A binder at this site had to cover exposed hydrophobic side chains while also satisfying the charges around them. The surface was mostly helical, with leucine, valine and alanine lying among aspartates and arginines. It belonged to a bacterial mRNA interferase toxin of the RelE/StbE family, part of a type II toxin-antitoxin system.

Target sequence: MARYTLDIKPSARKELERLSDKLLANLVSRIDGLVVSPRPSACKKLRGYKDLWRIRFGDHRIVYIIDDDHKTVSVTRIAHRRDVYEQ

The starting binder was a nanobody: EVQLLESGGGEVQPGGSLRLSCAASGFTLDDYVMSWYRQAPGKQREWVSTIYIGGLTFYAESVKGRFTISRDNAKNTLYLQMSSLRAEDTAVYYCAKARGRDILFRLEEEYDYWGQGTLVTVKP

In silico complex, binder last:
Amino acid sequence: MARYTLDIKPSARKELERLSDKLLANLVSRIDGLVVSPRPSACKKLRGYKDLWRIRFGDHRIVYIIDDDHKTVSVTRIAHRRDVYEQ
Amino acid sequence: EVQLLESGGGEVQPGGSLRLSCAASGFTLDDYVMSWYRQAPGKQREWVSTIYIGGLTFYAESVKGRFTISRDNAKNTLYLQMSSLRAEDTAVYYCAKARGRDILFRLEEEYDYWGQGTLVTVKP
């Protein structure tokens, strides 16, 4: 299996760091899994955006970009589901 | 057989620096979540730092900004670079291998293999 390089954008890093320890650990485990499998079964491509994807855990979404040519996954947002402007 | 061997401990003056090493054998270090823990005399073992497979790192508040976890995959070795050392950093330092990827990284129970530890003493 090809390994992807992970790039966590500063804004996403800040969003992660505000989470409780248990939620943080669970979300980080999902993010870390993207380097092995960037399109896990629970992922969804976001309509209207080039190569923008999300996966969910609880009330949160991990929003990321996949670049298959450079084998890079870039995490851009850790969004709460109540953020209706993120659709 | 999985083995972890820490080294690099010693005596240091306050404000000094040390780099700890954890040589891993029997598994590929880069495939696992890895952590450093420490245990001061008479105290419970406490979490210090974690590095995930993708390179994401976390630190206990007491060491944030002073300690850096890293790894060298060619040498199958985990590192803890410690700077601005203080008396309260005196402890035996342990490296630990997580049993899986989907873990609560601060919980000792998530780690199935541990080194024997290396002593760091920061002089008063």
């Amino acid at each position: 299996m090809a390994r992807y390089t992970l790039d966590i954008k500063p804004s996403a890093r800040k969003e992660l760091e505000r989470l409780s320890d248990k939620l943080l650990a669970n979300l980080v485990s999902r993010i870390d899994g993207l380097v092995v499998s960037p399109r896990p079964s629970a992922c969804k491509k976001l309509r209207g955006y080039k190569d923008l994807w999300r996966i969910r855990f609880g009330d949160h979404r991990i929003v990321y970009i996949i670049d298959d040519d450079h084998k890079t996954v870039s995490v851009t947002r850790i969004a709460h589901r109540r953020d209706v402007y993120e659709q | 057989e999985v083995q972890l061997l820490e080294s690099g401990g010693g005596e240091v003056q306050p404000g000094g620096s040390l780099r700890l090493s954890c040589a891993a054998s029997g598994f590929t270090l880069d495939d696992y979540v890895m952590s450093w823990y420490r245990q001061a005399p008479g105290k419970q073992r406490e979490w210090v730092s974690t590095i995930y497979i993708g390179g994401l790192t976390f630190y206990a508040e007491s060491v944030k900004g002073r300690f850096t976890i890293s790894r060298d995959n060619a040498k199958n070795t985990l590192y803890l670079q410690m700077s601005s050392l203080r008396a309260e950093d005196t402890a035996v330092y342990y490296c630990a291998k997580a049993r899986g990827r989907d873990i609560l990284f601060r919980l000792e129970e998530e780690y199935d293999y541990w080194g024997q530890g290396t002593l760091v003493t920061v002089k008063p």

All structures and outcomes here were computed, and none came from measurement. Numbering runs sequentially along each chain rather than following an antibody scheme.

In the starting model, the binder's CDR1 formed salt bridges from Asp30 and Asp31 to target Arg3. In CDR2, Tyr52, Leu56 and Phe58 gathered around target Val28, while the backbone at positions 53 and 54 hydrogen-bonded to target Asp32. CDR3 set Phe105 against target Leu24 and Ala25 and paired Arg106 with target Asp21. Each round began from the running best and was compared with it.

## Round 1: Y52F and I53R

The CDR2 swaps Y52F and I53R were expected to leave affinity about the same. Phe52 lay against target Val28 and Asp32, as tyrosine had. Arg53 gave up isoleucine's contact with target Arg3 but added a salt bridge to target Asp32, while binder Leu56 lost touch with target Arg13. Gains and losses may have cancelled, and the starting design remained the running best.

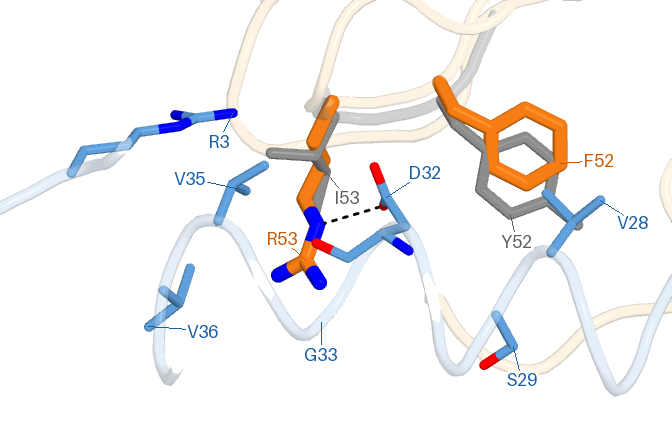
Y52F and I53R, with old side chains in gray, new ones in orange, and target residues including Arg3, Val28 and Asp32 in blue. Each close-up shows one of several predicted models, with close polar atoms joined by dashes; the description keeps to bonds found in a majority of the models.

## Round 2: D30S and G54S

Pairing D30S in CDR1 with G54S in CDR2 was computed to be roughly neutral. Position 30 traded its salt bridge to target Arg3 for a backbone hydrogen bond. Ser54 kept glycine's backbone bond to target Asp32, added a side-chain hydrogen bond to it, and nestled against target Leu6 and Val35. Elsewhere, binder Arg71 came near the like charge of target Arg3, so poorer electrostatics may have offset the closer fit. Neither swap was kept.

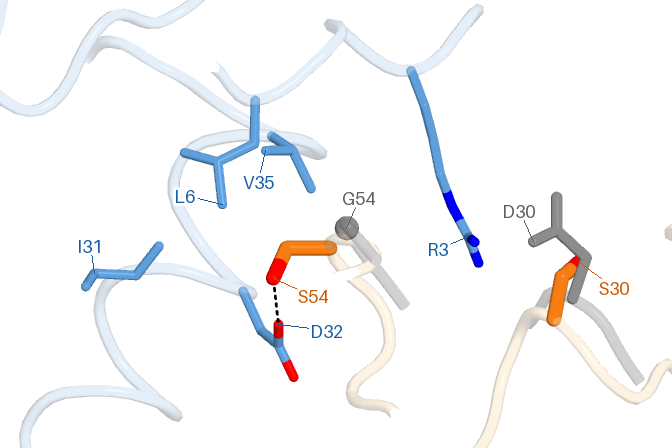
D30S and G54S with target Arg3, Leu6, Asp32 and Val35.

## Round 3: G54E and R101Y

G54E in CDR2 and R101Y in CDR3 were together expected to reduce affinity greatly. The old residues had made backbone hydrogen bonds to target Asp32 and Ser29, respectively, but the variant could not be placed reliably on the target. A glutamate beside target Asp32 would plausibly bring both crowding and repulsion, although the tyrosine's share of the loss was unknown. Both swaps were dropped.

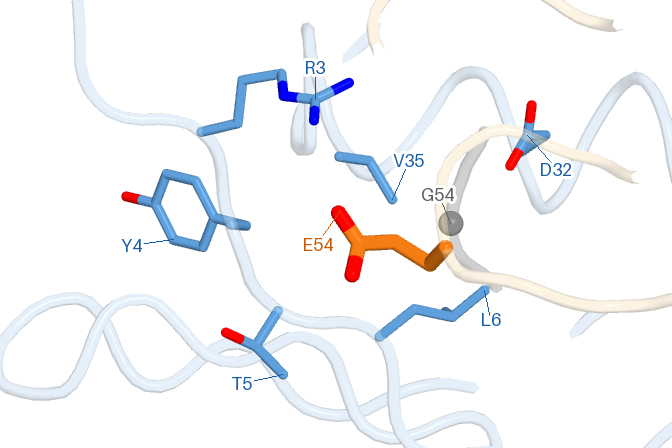
G54E among target residues including Leu6, Asp32 and Val35.

## Round 4: I53H and D102H

The histidine swaps I53H in CDR2 and D102H in CDR3 were computed to be strongly unfavorable and were discarded. Ile53 had touched target Arg3 and bonded through its backbone to target Asp32, while Asp102 had only grazed target Ser29 and Arg30. No dependable bound arrangement emerged. Removing an acid near an arginine, or fitting a ring at position 53, could each have been costly.

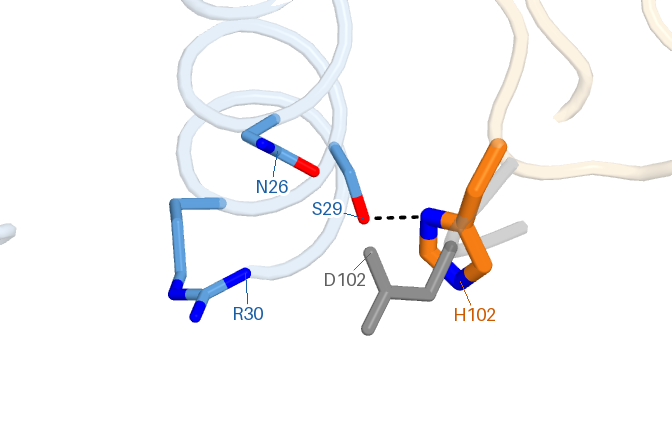
D102H beside target Asn26, Ser29 and Arg30.

## Round 5: Y52D and R101T

With Y52D in CDR2 and R101T in CDR3, affinity was expected to fall sharply. Tyr52 had covered target Val28 and Asp32, and the Arg101 backbone had bonded to target Ser29. The variant's placement was too uncertain to yield new contacts. Aspartate probably suited position 52 poorly, since it would uncover a hydrophobic patch and face another acid, but it was not tested alone. The pair was set aside.

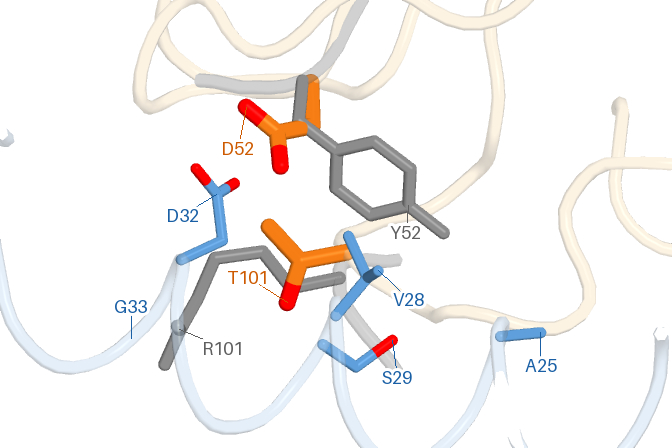
Y52D and R101T laid onto the earlier design's pose, near target Val28, Ser29 and Asp32.

## Round 6: L104N

The single CDR3 swap L104N was expected to enhance affinity. Leucine had merely brushed target Lys22, Ala25 and Asn26, whereas asparagine settled against target Ala25. Binder Leu56 meanwhile lost its contact with target Arg13. A hydrophobic side chain earns little unless it is buried, so a polar amide may have better suited this rim of the site. The variant became the running best.

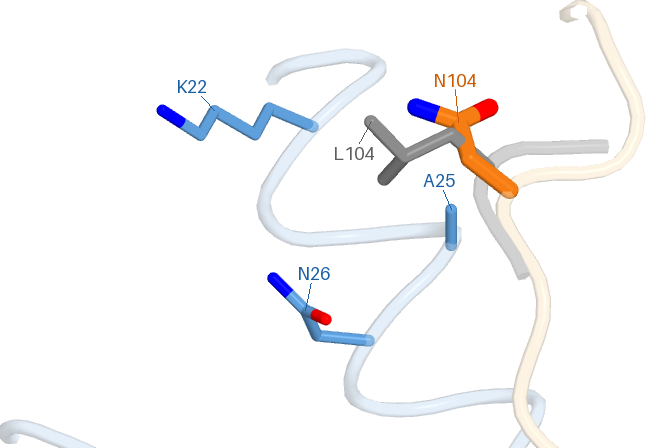
L104N beside target Lys22, Ala25 and Asn26.

## Round 7: I53R and G54S

Combining the CDR2 neighbors I53R and G54S was computed to be favorable. Both positions kept their backbone hydrogen bonds to target Asp32, and now their side chains engaged it too, Arg53 through a salt bridge and Ser54 through a hydrogen bond. The serine also filled space beside target Leu6 and Val35.

Surrounding a carboxylate with donors and a positive charge can repay the cost of stripping away its water, which may explain the gain. Each swap had earlier appeared in a neutral pair, before L104N, so neither could take the credit alone. Both were carried forward.

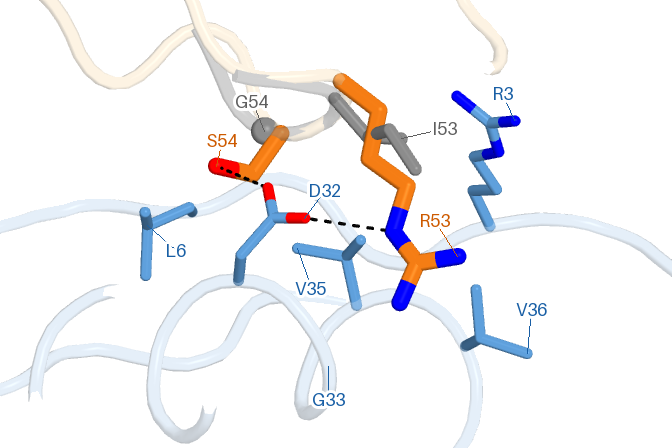
I53R and G54S with target residues including Leu6, Asp32 and Val35.

## Round 8: R53D and F58Q

R53D and F58Q, both in CDR2, were expected to reduce affinity severely. Arg53 had paired with target Asp32, and Phe58 had rested on target Leu24 and Val28. The variant had no trustworthy position on the target. Reversing the charge and making a hydrophobic contact polar were both plausible causes, and neither swap was retained.

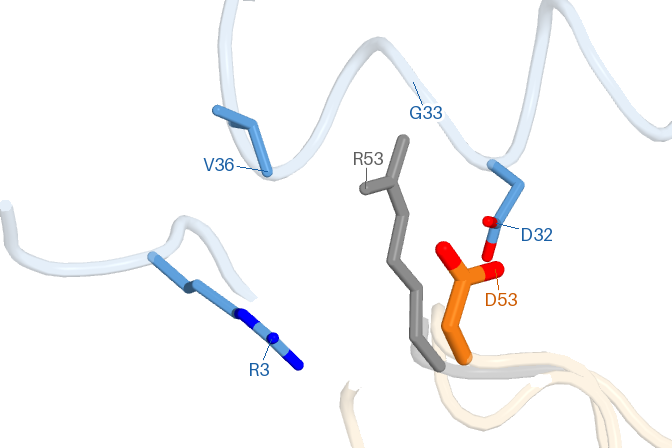
R53D laid onto the earlier design's pose, near target Arg3, Asp32, Gly33 and Val36.

## Round 9: R106F

On its own, R106F in CDR3 was computed to be unfavorable. Phenylalanine still leaned on target Asp21 but could not form arginine's salt bridge. A new contact between binder Phe105 and target Ala25 apparently did not make up for it, and the running best kept Arg106.

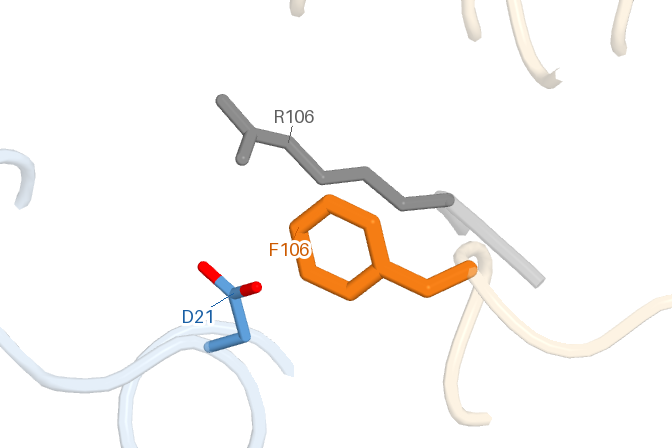
R106F next to target Asp21.

## Round 10: S54K

The CDR2 swap S54K was expected to reduce affinity by a wide margin. Serine had fitted against target Leu6, Asp32 and Val35 and hydrogen-bonded to the aspartate, while the lysine variant gave no reliable complex. A positive charge might seem a natural partner for that acid, but lysine was probably too long for the space. That reading also fitted the earlier loss with G54E, a long side chain of opposite charge. Ser54 stayed.

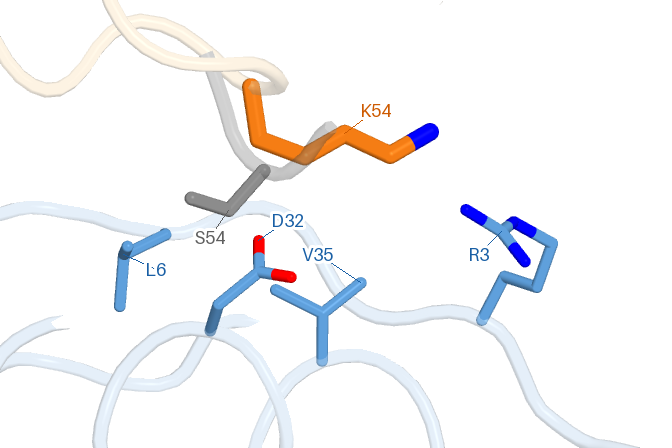
S54K with target Arg3, Leu6, Asp32 and Val35.

## Round 11: F58Y

F58Y, which added a hydroxyl in CDR2, was computed to be highly unfavorable. The ring still met target Leu24 and Val28, but its neighbors changed: binder Leu56 exchanged contact with target Val28 for target Leu6, and binder Thr57 lost its backbone hydrogen bond to target Arg13. Accommodating a polar group on this hydrophobic patch may have displaced the adjoining residues. Phe58 was retained.

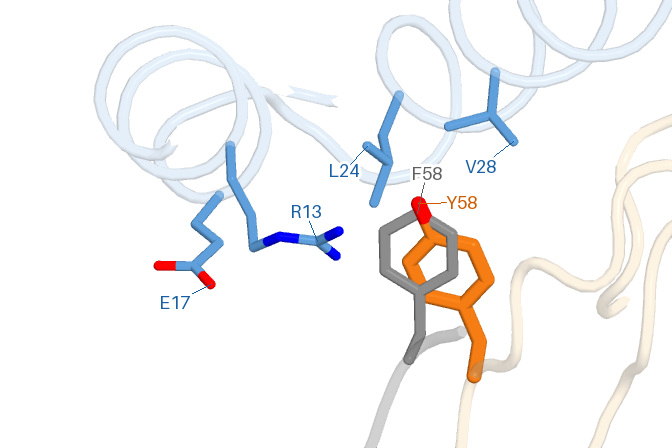
F58Y with target Arg13, Glu17, Leu24 and Val28.

## Round 12: Y52R and S54G

Making Y52R and S54G together in CDR2 was expected to reduce affinity greatly, and the pair was rejected. The swaps removed the ring that had covered target Val28 and the hydroxyl that had bonded to target Asp32. New contacts could not be assigned with confidence. Since glycine at position 54 had supported a bound model in the starting design, Arg52 was the likelier cause, though this was an inference.

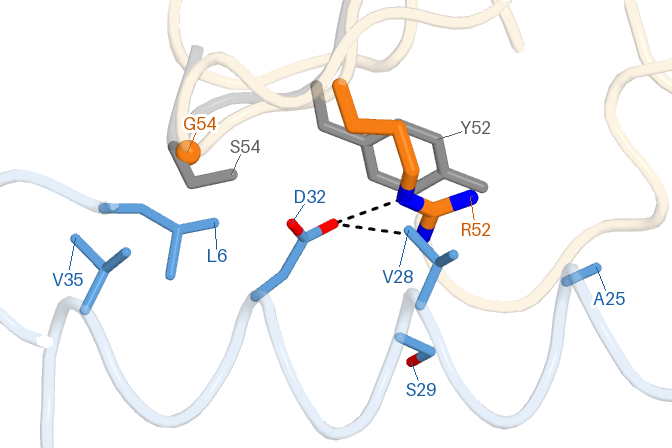
Y52R and S54G with target residues including Leu6, Val28, Asp32 and Val35.

## Round 13: F105W

Enlarging a CDR3 ring through F105W was computed to be unfavorable. Phenylalanine had touched target Leu24, and tryptophan reached target Ala25 as well. The contacts did not explain the loss, a reminder that touching more of the target need not improve a design. The swap was dropped.

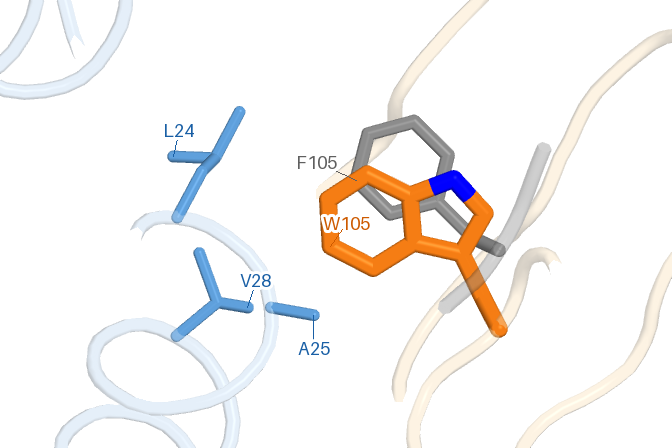
F105W beside target Leu24, Ala25 and Val28.

## Round 14: D30S and Y52L

For D30S in CDR1 with Y52L in CDR2, a large reduction in affinity was expected. Ser30 kept the backbone hydrogen bond to target Arg3 but lost the salt bridge. Leu52 contacted target Val28 and Asp32 as tyrosine had, yet binder Leu56 came away from that valine. D30S had earlier been part of a neutral pair, which suggested, without proving, that branched leucine was a poor substitute for a flat ring. The running best was unchanged.

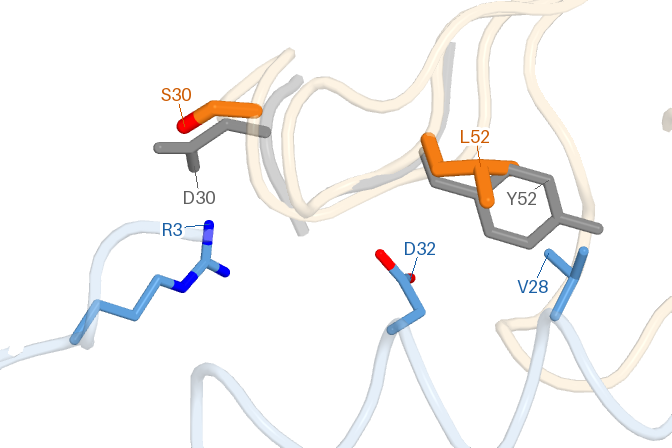
D30S and Y52L with target Arg3, Val28 and Asp32.

## Round 15: R53W

R53W in CDR2 was computed to be strongly unfavorable and was not kept. Arginine had lain along target Asp32 and formed a salt bridge with it, whereas the tryptophan variant found no convincing placement. Lost charge was probably only part of the reason, because isoleucine had been accommodated here. Together with the round containing I53H, the result suggested that rigid rings fitted this position badly.

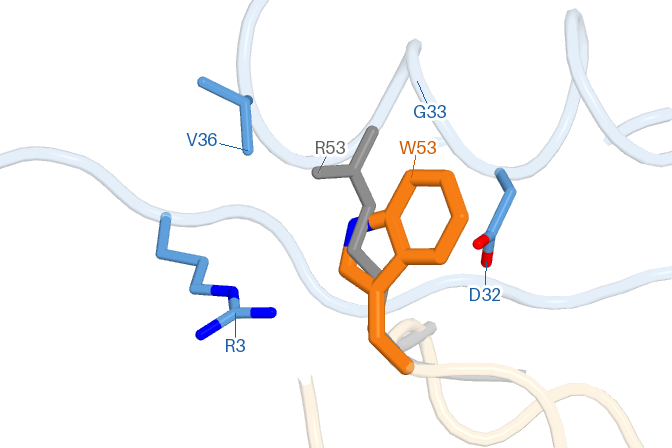
R53W near target Arg3, Asp32, Gly33 and Val36.

## Round 16: Y52F and R101S

Y52F in CDR2 and R101S in CDR3 were jointly expected to enhance affinity. Phe52 preserved the ring's contacts with target Val28 and Asp32. Arg101 had by now only skimmed target Ser29, and Ser101 restored a backbone hydrogen bond to it, while binder Phe105 gained contact with target Ala25. A smaller residue may have let CDR3 sit closer, though the effects of the swaps were not separated. Both entered the running best.

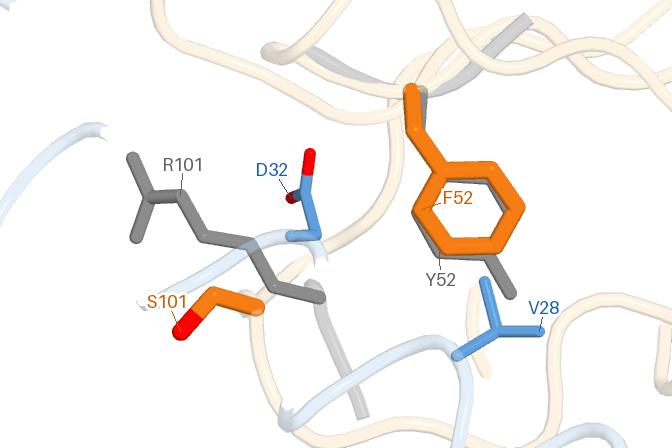
Y52F and R101S with target Val28 and Asp32.

## Round 17: D30S and R106F

The combination of D30S in CDR1 and R106F in CDR3 was computed to make little difference. Asp30 now held target Arg3 only through a backbone hydrogen bond, which serine preserved. Phe106 lost the salt bridge to target Asp21 but stayed against it and extended to target Leu24 and Ala25, and binder Phe105 also reached that leucine. This broader hydrophobic contact may have provided compensation that was missing in round 9. Neither swap was adopted.

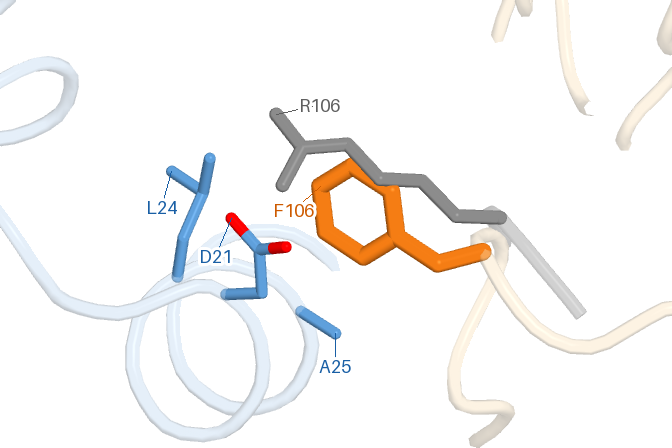
R106F with target Asp21, Leu24 and Ala25.

## Round 18: F52Y and R106Y

F52Y in CDR2 with R106Y in CDR3 was expected to reduce affinity sharply. Tyr52 kept the contacts with target Val28 and Asp32. Tyr106 touched target Asp21 without a salt bridge or the wider reach of Phe106 in the previous round, and binder Phe58 lost contact with target Arg13. The uncompensated loss of the charge pair probably mattered, and the restored hydroxyl at position 52 may have added to it. Both swaps were discarded.

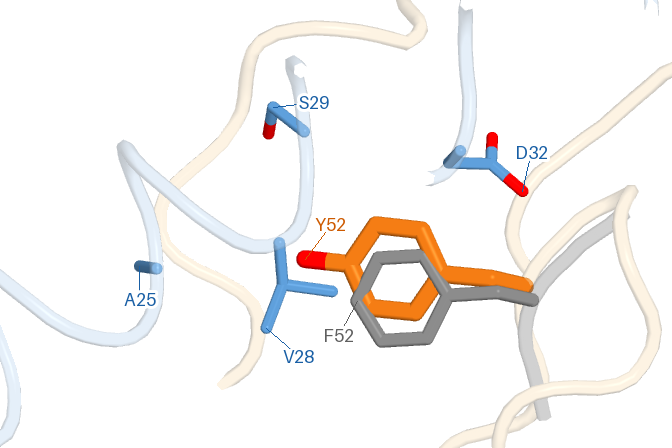
F52Y near target Ala25, Val28, Ser29 and Asp32.

## The final design and the target's preferences

The overall best was the design from round 16, carrying Y52F, I53R, G54S, R101S and L104N. Its interface was predicted with confidence, and it was computed to be far more favorable than the start.

Final sequence: EVQLLESGGGEVQPGGSLRLSCAASGFTLDDYVMSWYRQAPGKQREWVSTIFRSGLTFYAESVKGRFTISRDNAKNTLYLQMSSLRAEDTAVYYCAKARGSDINFRLEEEYDYWGQGTLVTVKP

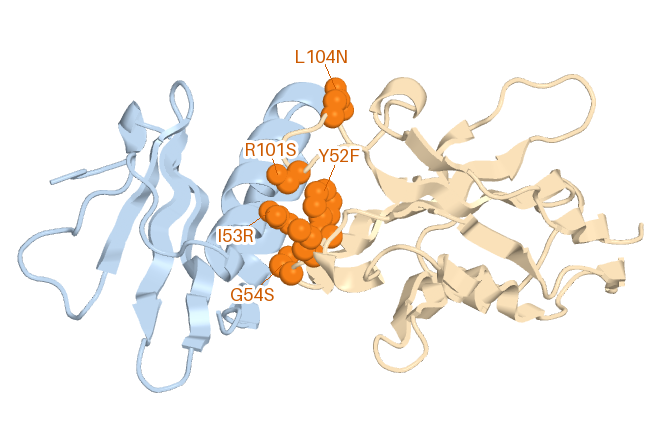
The whole final complex, with the target in pale blue, the binder in pale orange, and side chains that differ from the start as orange spheres.

The predictions favored an interface centered on CDR2. Target Asp32 was best served by arginine at binder position 53 together with a small hydrogen-bonding serine at 54. The hydrophobic patch around target Leu24 and Val28 favored an aromatic ring at binder position 52 and phenylalanine at 58.

Around this core, the favored design used compact polar residues at 101 and 104 and phenylalanine rather than tryptophan at 105. Complementary charges lined the edges, with binder Asp31 meeting target Arg3, binder Asp102 meeting target Arg30, and binder Arg106 meeting target Asp21. That last pair appeared dispensable only when broader hydrophobic contact replaced it.

Single swaps argued most clearly against tryptophan at binder position 53, lysine at 54 and tyrosine at 58. Paired swaps also cautioned, less directly, against acids facing target Asp32 and against giving up the ring at binder position 52. Overall, the predictions favored matching the target's charges with side chains that also fitted the available space.